The target is a DNA polymerase III gamma subunit domain-containing protein from Candidatus Nealsonbacteria bacterium CG23_combo_of_CG06-09_8_20_14_all_36_125, and the sequence used may be a single domain of it. The site is a mostly helical surface with adjoining loops, where hydrophobic side chains lie among charged and polar ones. Every structure and binding outcome described here is a computational prediction, and none comes from an assay.

Target sequence: MELVSKFCDFLCQKKASEAINFLNEITEKGSDLQEFAKILINYLRQALILRLSGLSAKEAENPLITGLTKEEFQKLEKQAFAFTEGELRNILNLFLEAENKMKYSPIPQLPLELAIIESCGIT

Starting minibinder, 66 residues: SKQKEILEEIKKKFRRFKRKFKRNPPYRYDYKILKRYVRYARKDKDPDDVKVLRKISRRLFKAFER

Modelled complex:
Amino acid sequence: MELVSKFCDFLCQKKASEAINFLNEITEKGSDLQEFAKILINYLRQALILRLSGLSAKEAENPLITGLTKEEFQKLEKQAFAFTEGELRNILNLFLEAENKMKYSPIPQLPLELAIIESCGIT
Amino acid sequence: SKQKEILEEIKKKFRRFKRKFKRNPPYRYDYKILKRYVRYARKDKDPDDVKVLRKISRRLFKAFER
Repeated sequence: MELVSKFCDFLCQKKASEAINFLNEITEKGSDLQEFAKILINYLRQALILRLSGLSAKEAENPLITGLTKEEFQKLEKQAFAFTEGELRNILNLFLEAENKMKYSPIPQLPLELAIIESCGIT
Repeated sequence: SKQKEILEEIKKKFRRFKRKFKRNPPYRYDYKILKRYVRYARKDKDPDDVKVLRKISRRLFKAFER
């Protein structure tokens, strides 16, 4: 959870290079990229749910978002509102496609790196 | 500048492998994404973006040399 939350900070700030470097660092430390992608996708799903449910969503009163401490929920909420609904939906789809590609990629880091570039809105 | 020279080298490699990207549909999309990042890195002028772009492009080219 902490790694994914920090990674999302780079996405919110549109810092593609930092996000990519962070991904490479955690990979070198032995993190499982498939598991990281799974946790990230769930985190992004929860952010989208927050964005769709509005300002009254609180940890105790939101049945669609569970398993977070109060501090973790507050950070997720802040990150969720750094994006529009459309941006979050697009970002979530990009990482879903990346996760699927990782199953067949000879270089599993590459699908995630390209999803980062797309998520940061680089044109 | 040094950043411009590195970006031009990357663009020449993309041109060289263009037919291979076209013949391999998954990498054709990857090629398009990286071409956009080349444009971004030229505008951004941040040396770190150029370094990261070189690293990612090497991984993509390596996938074709497999």

The starting binder meets the target with its second and third helices. From helix 2, Ile33, Leu34, Tyr37 and Tyr40 cover the target's Leu114, Ile117 and Ile122. From helix 3, Val52, Ile56 and Leu60 cover the target's Ile20 and Leu110. Salt bridges join the binder's Asp30, Arg36 and Arg59 to the target's Lys101, Glu118 and Glu113, respectively. Each mutant is compared with the parent sequence, meaning the best design up to that point.

The first mutant, R39T, replaces a helix 2 arginine that only grazes the target's Thr123. The change is predicted to diminish binding, and the parent sequence stays. The mutant cannot be placed on the target with confidence. So light a contact explains little, though threonine's branched side chain is less suited to a helix and may unsettle this one.

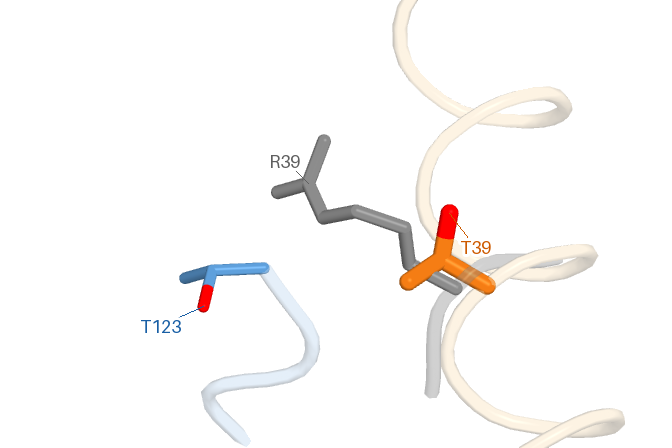
R39T beside the target's Thr123, with the old side chain in gray, the new one in orange and the target in blue. The close-ups each come from a single predicted structure, whose polar contacts are dashed; the text counts only contacts that most of the models share.

The next mutant combines R39A, Y40S and V52Q. In the parent sequence, Arg39 brushes the target's Thr123, Tyr40 rests against its Ile122, and Val52 sits on its Ser17 and Ile20. Together the changes are predicted to diminish binding sharply, and none is kept. No reliable complex emerges. Putting polar side chains against the target's isoleucines plausibly weakens the hydrophobic contact, but the three effects cannot be separated.

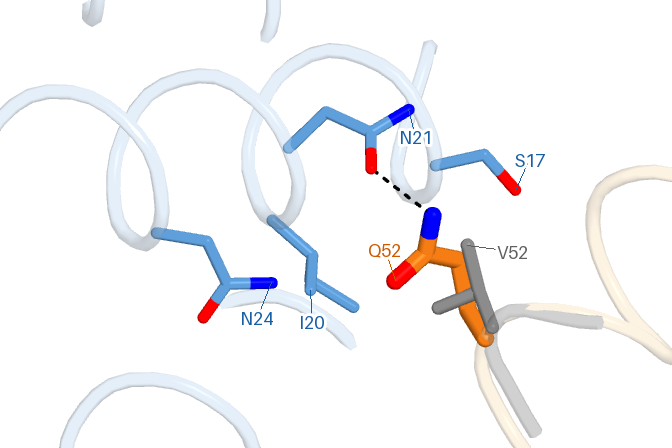
V52Q with the target's Ser17, Ile20, Asn21 and Asn24.

R36M alters the helix 2 arginine that forms a salt bridge with the target's Glu118 and lies against Thr123. Predicted binding is greatly diminished, so Arg36 stays. The model finds no dependable placement for the mutant. Methionine offers much of arginine's length without its charge, which suggests that the pairing with Glu118 is what matters here.

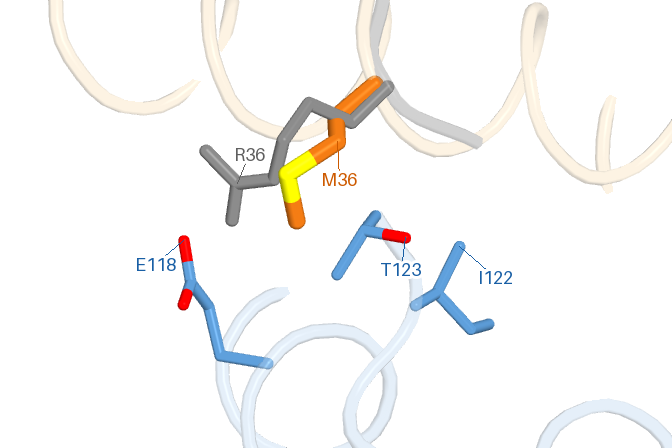
R36M laid onto the parent's pose, with the target's Glu118, Ile122 and Thr123.

On helix 3, R59L replaces an arginine that hydrogen-bonds to the target's Asn24 and Gln109, forms a salt bridge with Glu113 and leans on Ile107. This mutant is predicted to diminish binding by a wide margin and is dropped. Its position on the target is uncertain. Leucine could in principle still meet Ile107, but it cannot serve the polar partners, the likely cause of the loss.

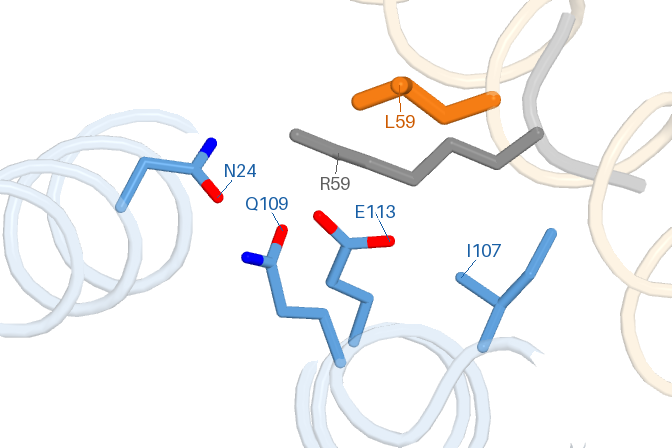
R59L laid onto the parent's pose, with the target's Asn24, Ile107, Gln109 and Glu113.

Y29E changes a helix 2 tyrosine that hydrogen-bonds to the target's Glu118. It is predicted to boost binding greatly, and the mutant becomes the parent sequence. Glu29 makes no lasting contact with the target. Elsewhere, the binder's Tyr27 gains the target's Pro106, while Asp49 loses its hydrogen bond to Ser17, Ile56 leaves Ile20, and Arg59 lies less closely against Glu113 while keeping the salt bridge. These contacts do not explain so large a gain. An acid may suit the nearby target Lys101 or offset the binder's many positive charges, but both ideas are conjecture.

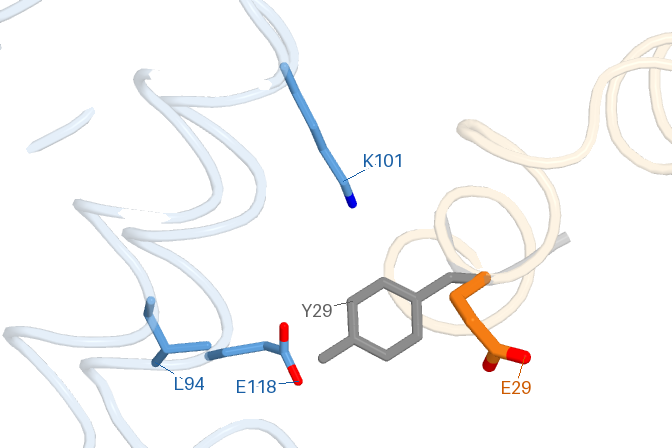
Y29E with the target's Leu94, Lys101 and Glu118.

Y27F removes the hydroxyl from a helix 2 ring that lies against the target's Ser105 and Pro106. The prediction is a boost in binding, and Phe27 is carried forward. The ring now sits among the target's Lys101, Tyr104, Ser105 and Pro111. The binder's Phe21 also reaches Leu110, and the backbone of its Pro26 hydrogen-bonds to Lys101. With no hydroxyl to satisfy, the ring can probably settle more easily against the nonpolar parts of these residues.

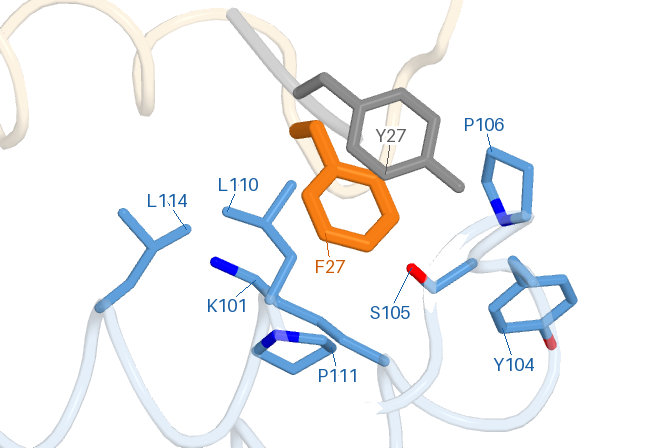
Y27F with the target's Lys101, Tyr104, Ser105, Pro106, Leu110, Pro111 and Leu114.

Y37A takes away the helix 2 ring that spans the target's Ile117 and Ile122. Binding is predicted to diminish steeply, and the parent sequence is retained. Ala37 reaches only Ile122. The binder's Ile56 picks up Ile117, Leu60 meets Leu110, and Asp49 regains its bond to Ser17, but the contacts of Phe21 with Leu110 and of Pro26 and Phe27 with Lys101 disappear. A methyl group is probably too small to cover this hydrophobic patch.

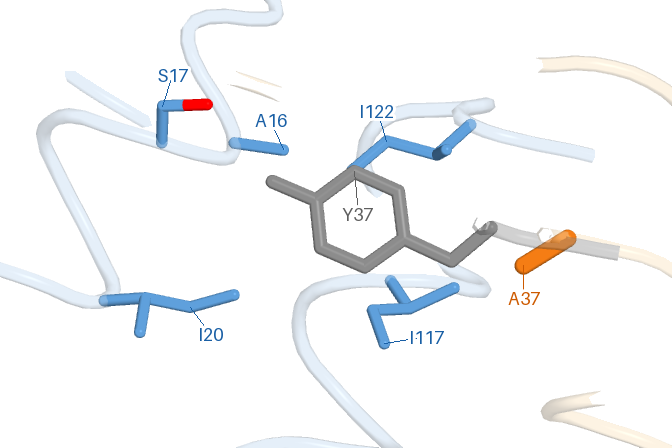
Y37A with the target's Ala16, Ser17, Ile20, Ile117 and Ile122.

F21L, R59T and F61L come together in one mutant. In the parent sequence, Phe21 on helix 1 touches the target's Leu110, Arg59 engages its Asn24, Ile107, Gln109 and Glu113, and Phe61 on helix 3 has no regular partner on the target. The set is predicted to diminish binding and is not adopted. Neither new leucine holds a target contact, and Thr59 keeps only Ile107. The binder's Pro26 and Phe64 gain contact with Lys101 and Ile107, respectively, while Phe27 loses Tyr104 and Leu60 loses Ile107. Losing the polar contacts of Arg59 would fit the R59L result, although F21L may contribute.

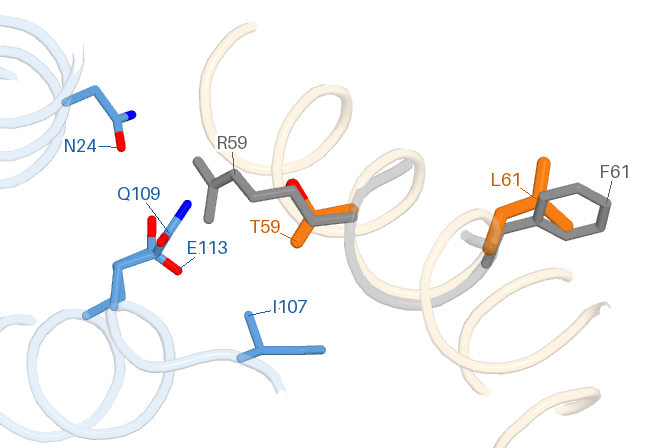
R59T and F61L, with the target's Asn24, Ile107, Gln109 and Glu113.

Another mutant joins F27D, R36E and D48E. Phe27 occupies the patch around the target's Tyr104 and Pro111, Arg36 pairs with its Glu118, and Asp48 on helix 3 just reaches its Ser17. A large drop in binding is predicted, leaving the parent sequence in place. No trustworthy arrangement of the complex is found. Glu36 would face the like charge of Glu118, and Asp27 would put a charge where a ring fits well, so either could be responsible. The effect of D48E is unknown.

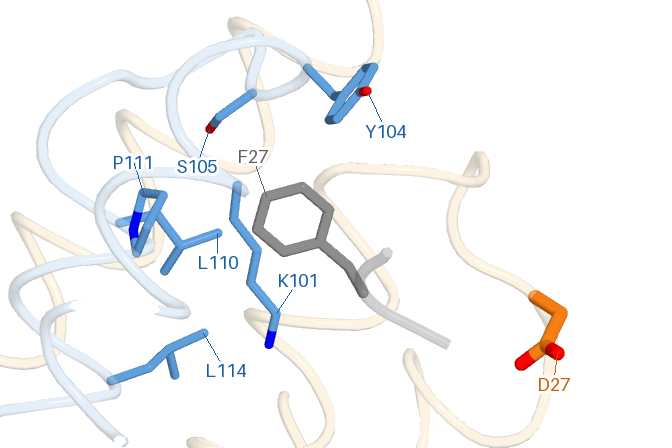
F27D laid onto the parent's pose, with the target's Lys101, Tyr104, Ser105, Leu110, Pro111 and Leu114.

D49M replaces a helix 3 aspartate that now makes only glancing contact with the target's Ser17. The change is predicted to diminish binding severely and is discarded. Met49 merely skims Ala16. The binder's Phe27 gains Pro106 and Tyr37 gains Glu118, while Phe21 loses Leu110 and both Pro26 and Phe27 lose Lys101. The local contacts hardly account for the size of the loss. An aspartate near the start of a helix can stabilize it, and methionine may forfeit that support.

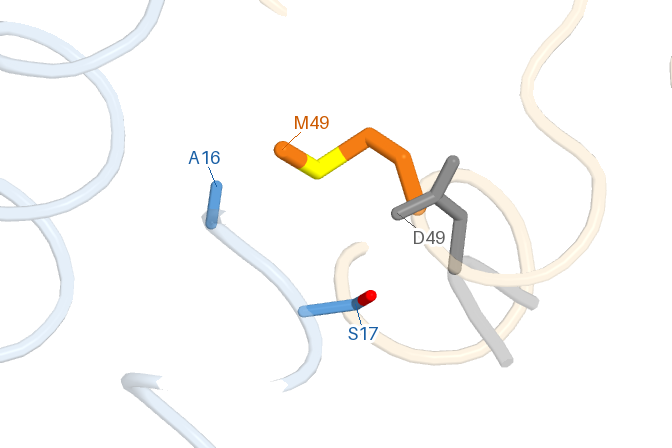
D49M with the target's Ala16 and Ser17.

R42K swaps one basic residue for another at a helix 2 position that does not engage the target. Predicted binding is essentially unchanged, and the parent sequence stays. Lys42 also remains clear of the target, and the conserved charge probably makes the two interchangeable.

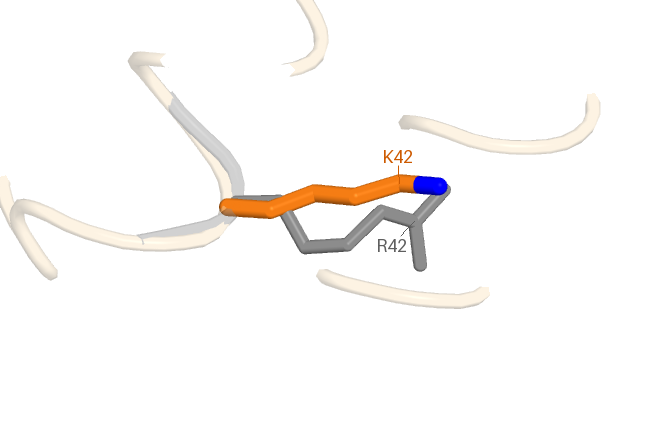
R42K, with no target residue close enough to draw.

K20H changes a helix 1 lysine that has no persistent target contact. The mutant is predicted to bind about as well as the parent sequence, which is kept. His20 finds no partner either, so the interface seems indifferent to this swap.

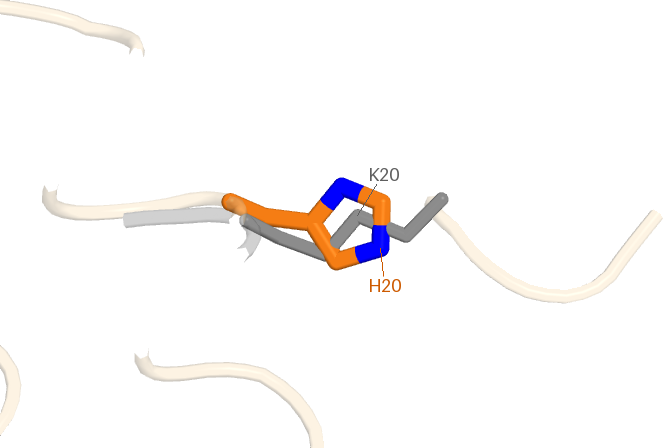
K20H, with no target residue near enough to show.

D48L replaces the helix 3 aspartate that lightly touches the target's Ser17. It is predicted to diminish binding substantially, so Asp48 remains. Leu48 does lie against the target's Ala16, Ser17 and Ile117, but the whole binder shifts. Phe27 gains Pro106 and Ile56 gains Ile117, while Phe21 leaves Leu110 and the contacts of Pro26 and Phe27 with Lys101 are lost. The leucine may draw the binder into a poorer overall fit, or the helix may miss its aspartate. A new hydrophobic contact does not guarantee a better design.

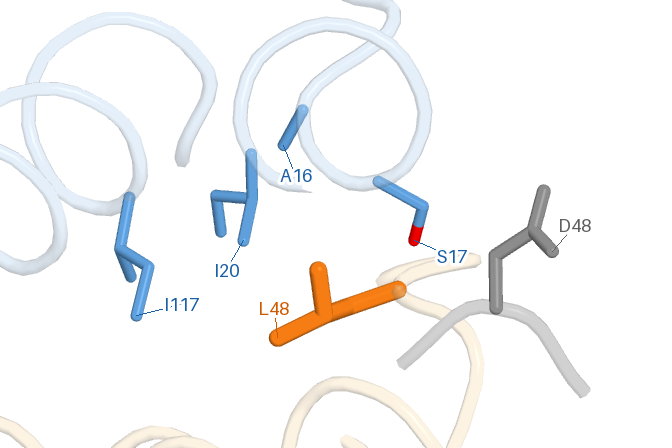
D48L with the parent binder laid onto the new pose, beside the target's Ala16, Ser17, Ile20 and Ile117.

L60Y enlarges a helix 3 leucine that rests on the target's Ile107. Binding is predicted to diminish, and the change is left behind. Tyr60 contacts Leu110 instead, the binder's Phe21 loses that same residue, and Pro26 and Phe27 again lose Lys101. The bulkier ring may crowd a space that suits leucine.

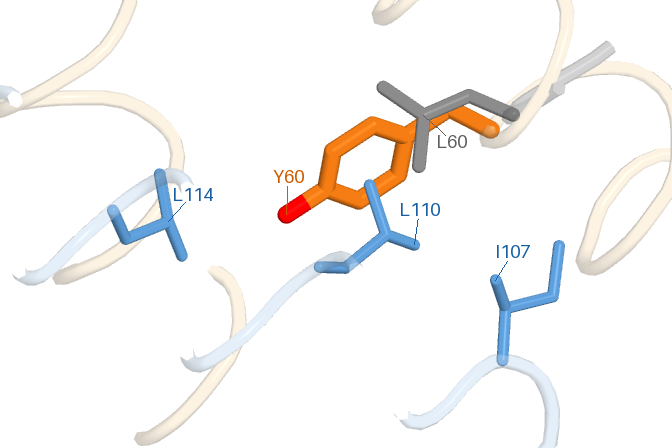
L60Y with the target's Ile107, Leu110 and Leu114.

F61L is now made alone, at the helix 3 position with no regular target partner. It leaves predicted binding about level, and the parent sequence is unchanged. Leu61 stays off the target, although the binder's Asn24 gains a hydrogen bond to the backbone of the target's Tyr104. This suggests that the earlier loss in the mutant containing F61L came from R59T, F21L or both.

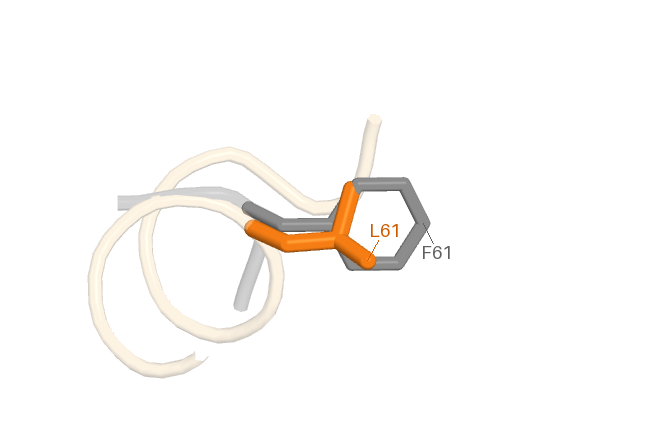
F61L, with no target residue within drawing range.

D30A, P47L and A63V are made together. Asp30 on helix 2 forms a salt bridge with the target's Lys101 and touches Leu114. On helix 3, Pro47 makes no sustained target contact and Ala63 meets Ile107. The combination is predicted to boost binding and becomes the parent sequence. Ala30 keeps Leu114 without the salt bridge, Leu47 stays off the target, and Val63 keeps Ile107. The binder's Pro26 and Phe27 trade Lys101 for Pro106, Ile56 regains Ile20, and Phe21 loses Leu110. Closer hydrophobic packing may explain the gain, but no single change can be credited. The contacts of Phe21, Pro26 and Phe27 lost here also vanish in several weaker mutants, so their loss alone is unlikely to explain those outcomes.

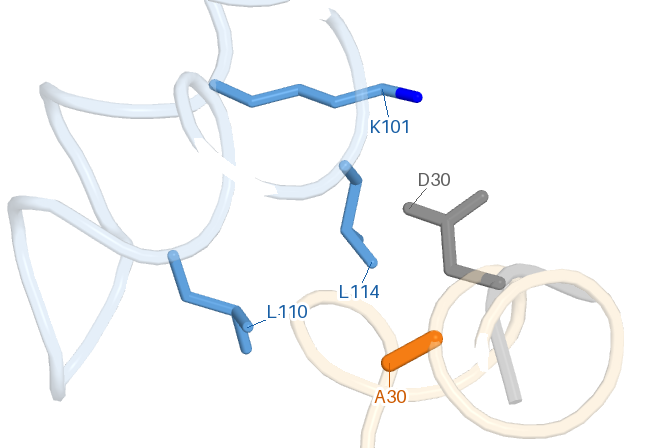
D30A with the target's Lys101, Leu110 and Leu114.

This last mutant is the best design overall, carrying Y27F, Y29E, D30A, P47L and A63V. Its interface is modelled with confidence, and it is predicted to bind far better than the starting binder.

Final sequence: SKQKEILEEIKKKFRRFKRKFKRNPPFREAYKILKRYVRYARKDKDLDDVKVLRKISRRLFKVFER

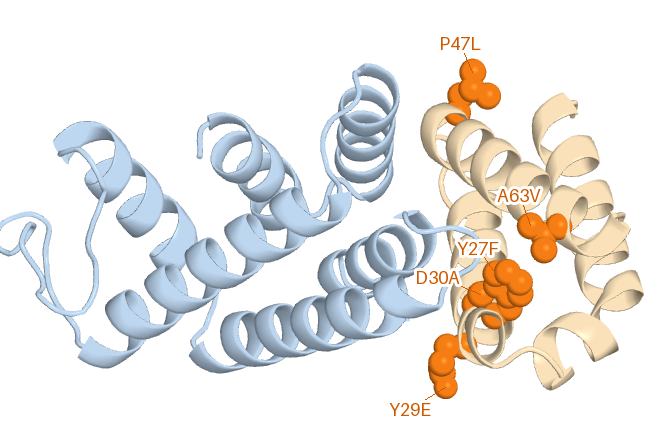
The final complex, with the target in pale blue, the binder in pale orange and the side chains that differ from the start as orange spheres.

For this target, the predictions favor a hydrophobic face across two helices, flanked by arginines. On helix 2, Ala30, Ile33 and Leu34 cover the target's Leu114, Tyr37 supplies the bulk to span Ile117 and Ile122, and Tyr40 adds to the cover of Ile122. On helix 3, Val52 and Ile56 meet the target's Ile20, and Leu60 and Val63 meet its Ile107. Binder position 27 favors phenylalanine over tyrosine, and together with Pro26 it covers the target's loop around Pro106. Several of these residues are never varied alone, so their roles rest mainly on modelled contacts.

The predictions also favor keeping Arg36 opposite the target's Glu118 and Arg59 opposite its Glu113, with glutamate rather than tyrosine at binder position 29. The salt bridge to the target's Lys101 appears dispensable, at least alongside P47L and A63V, and binder positions 20, 42 and 61 tolerate the swaps tried. The changes to avoid are removing the charge at 36 or 59, cutting back the ring at 37, placing tyrosine at 60 or threonine at 39, and replacing Asp48 or Asp49 with a hydrophobic side chain.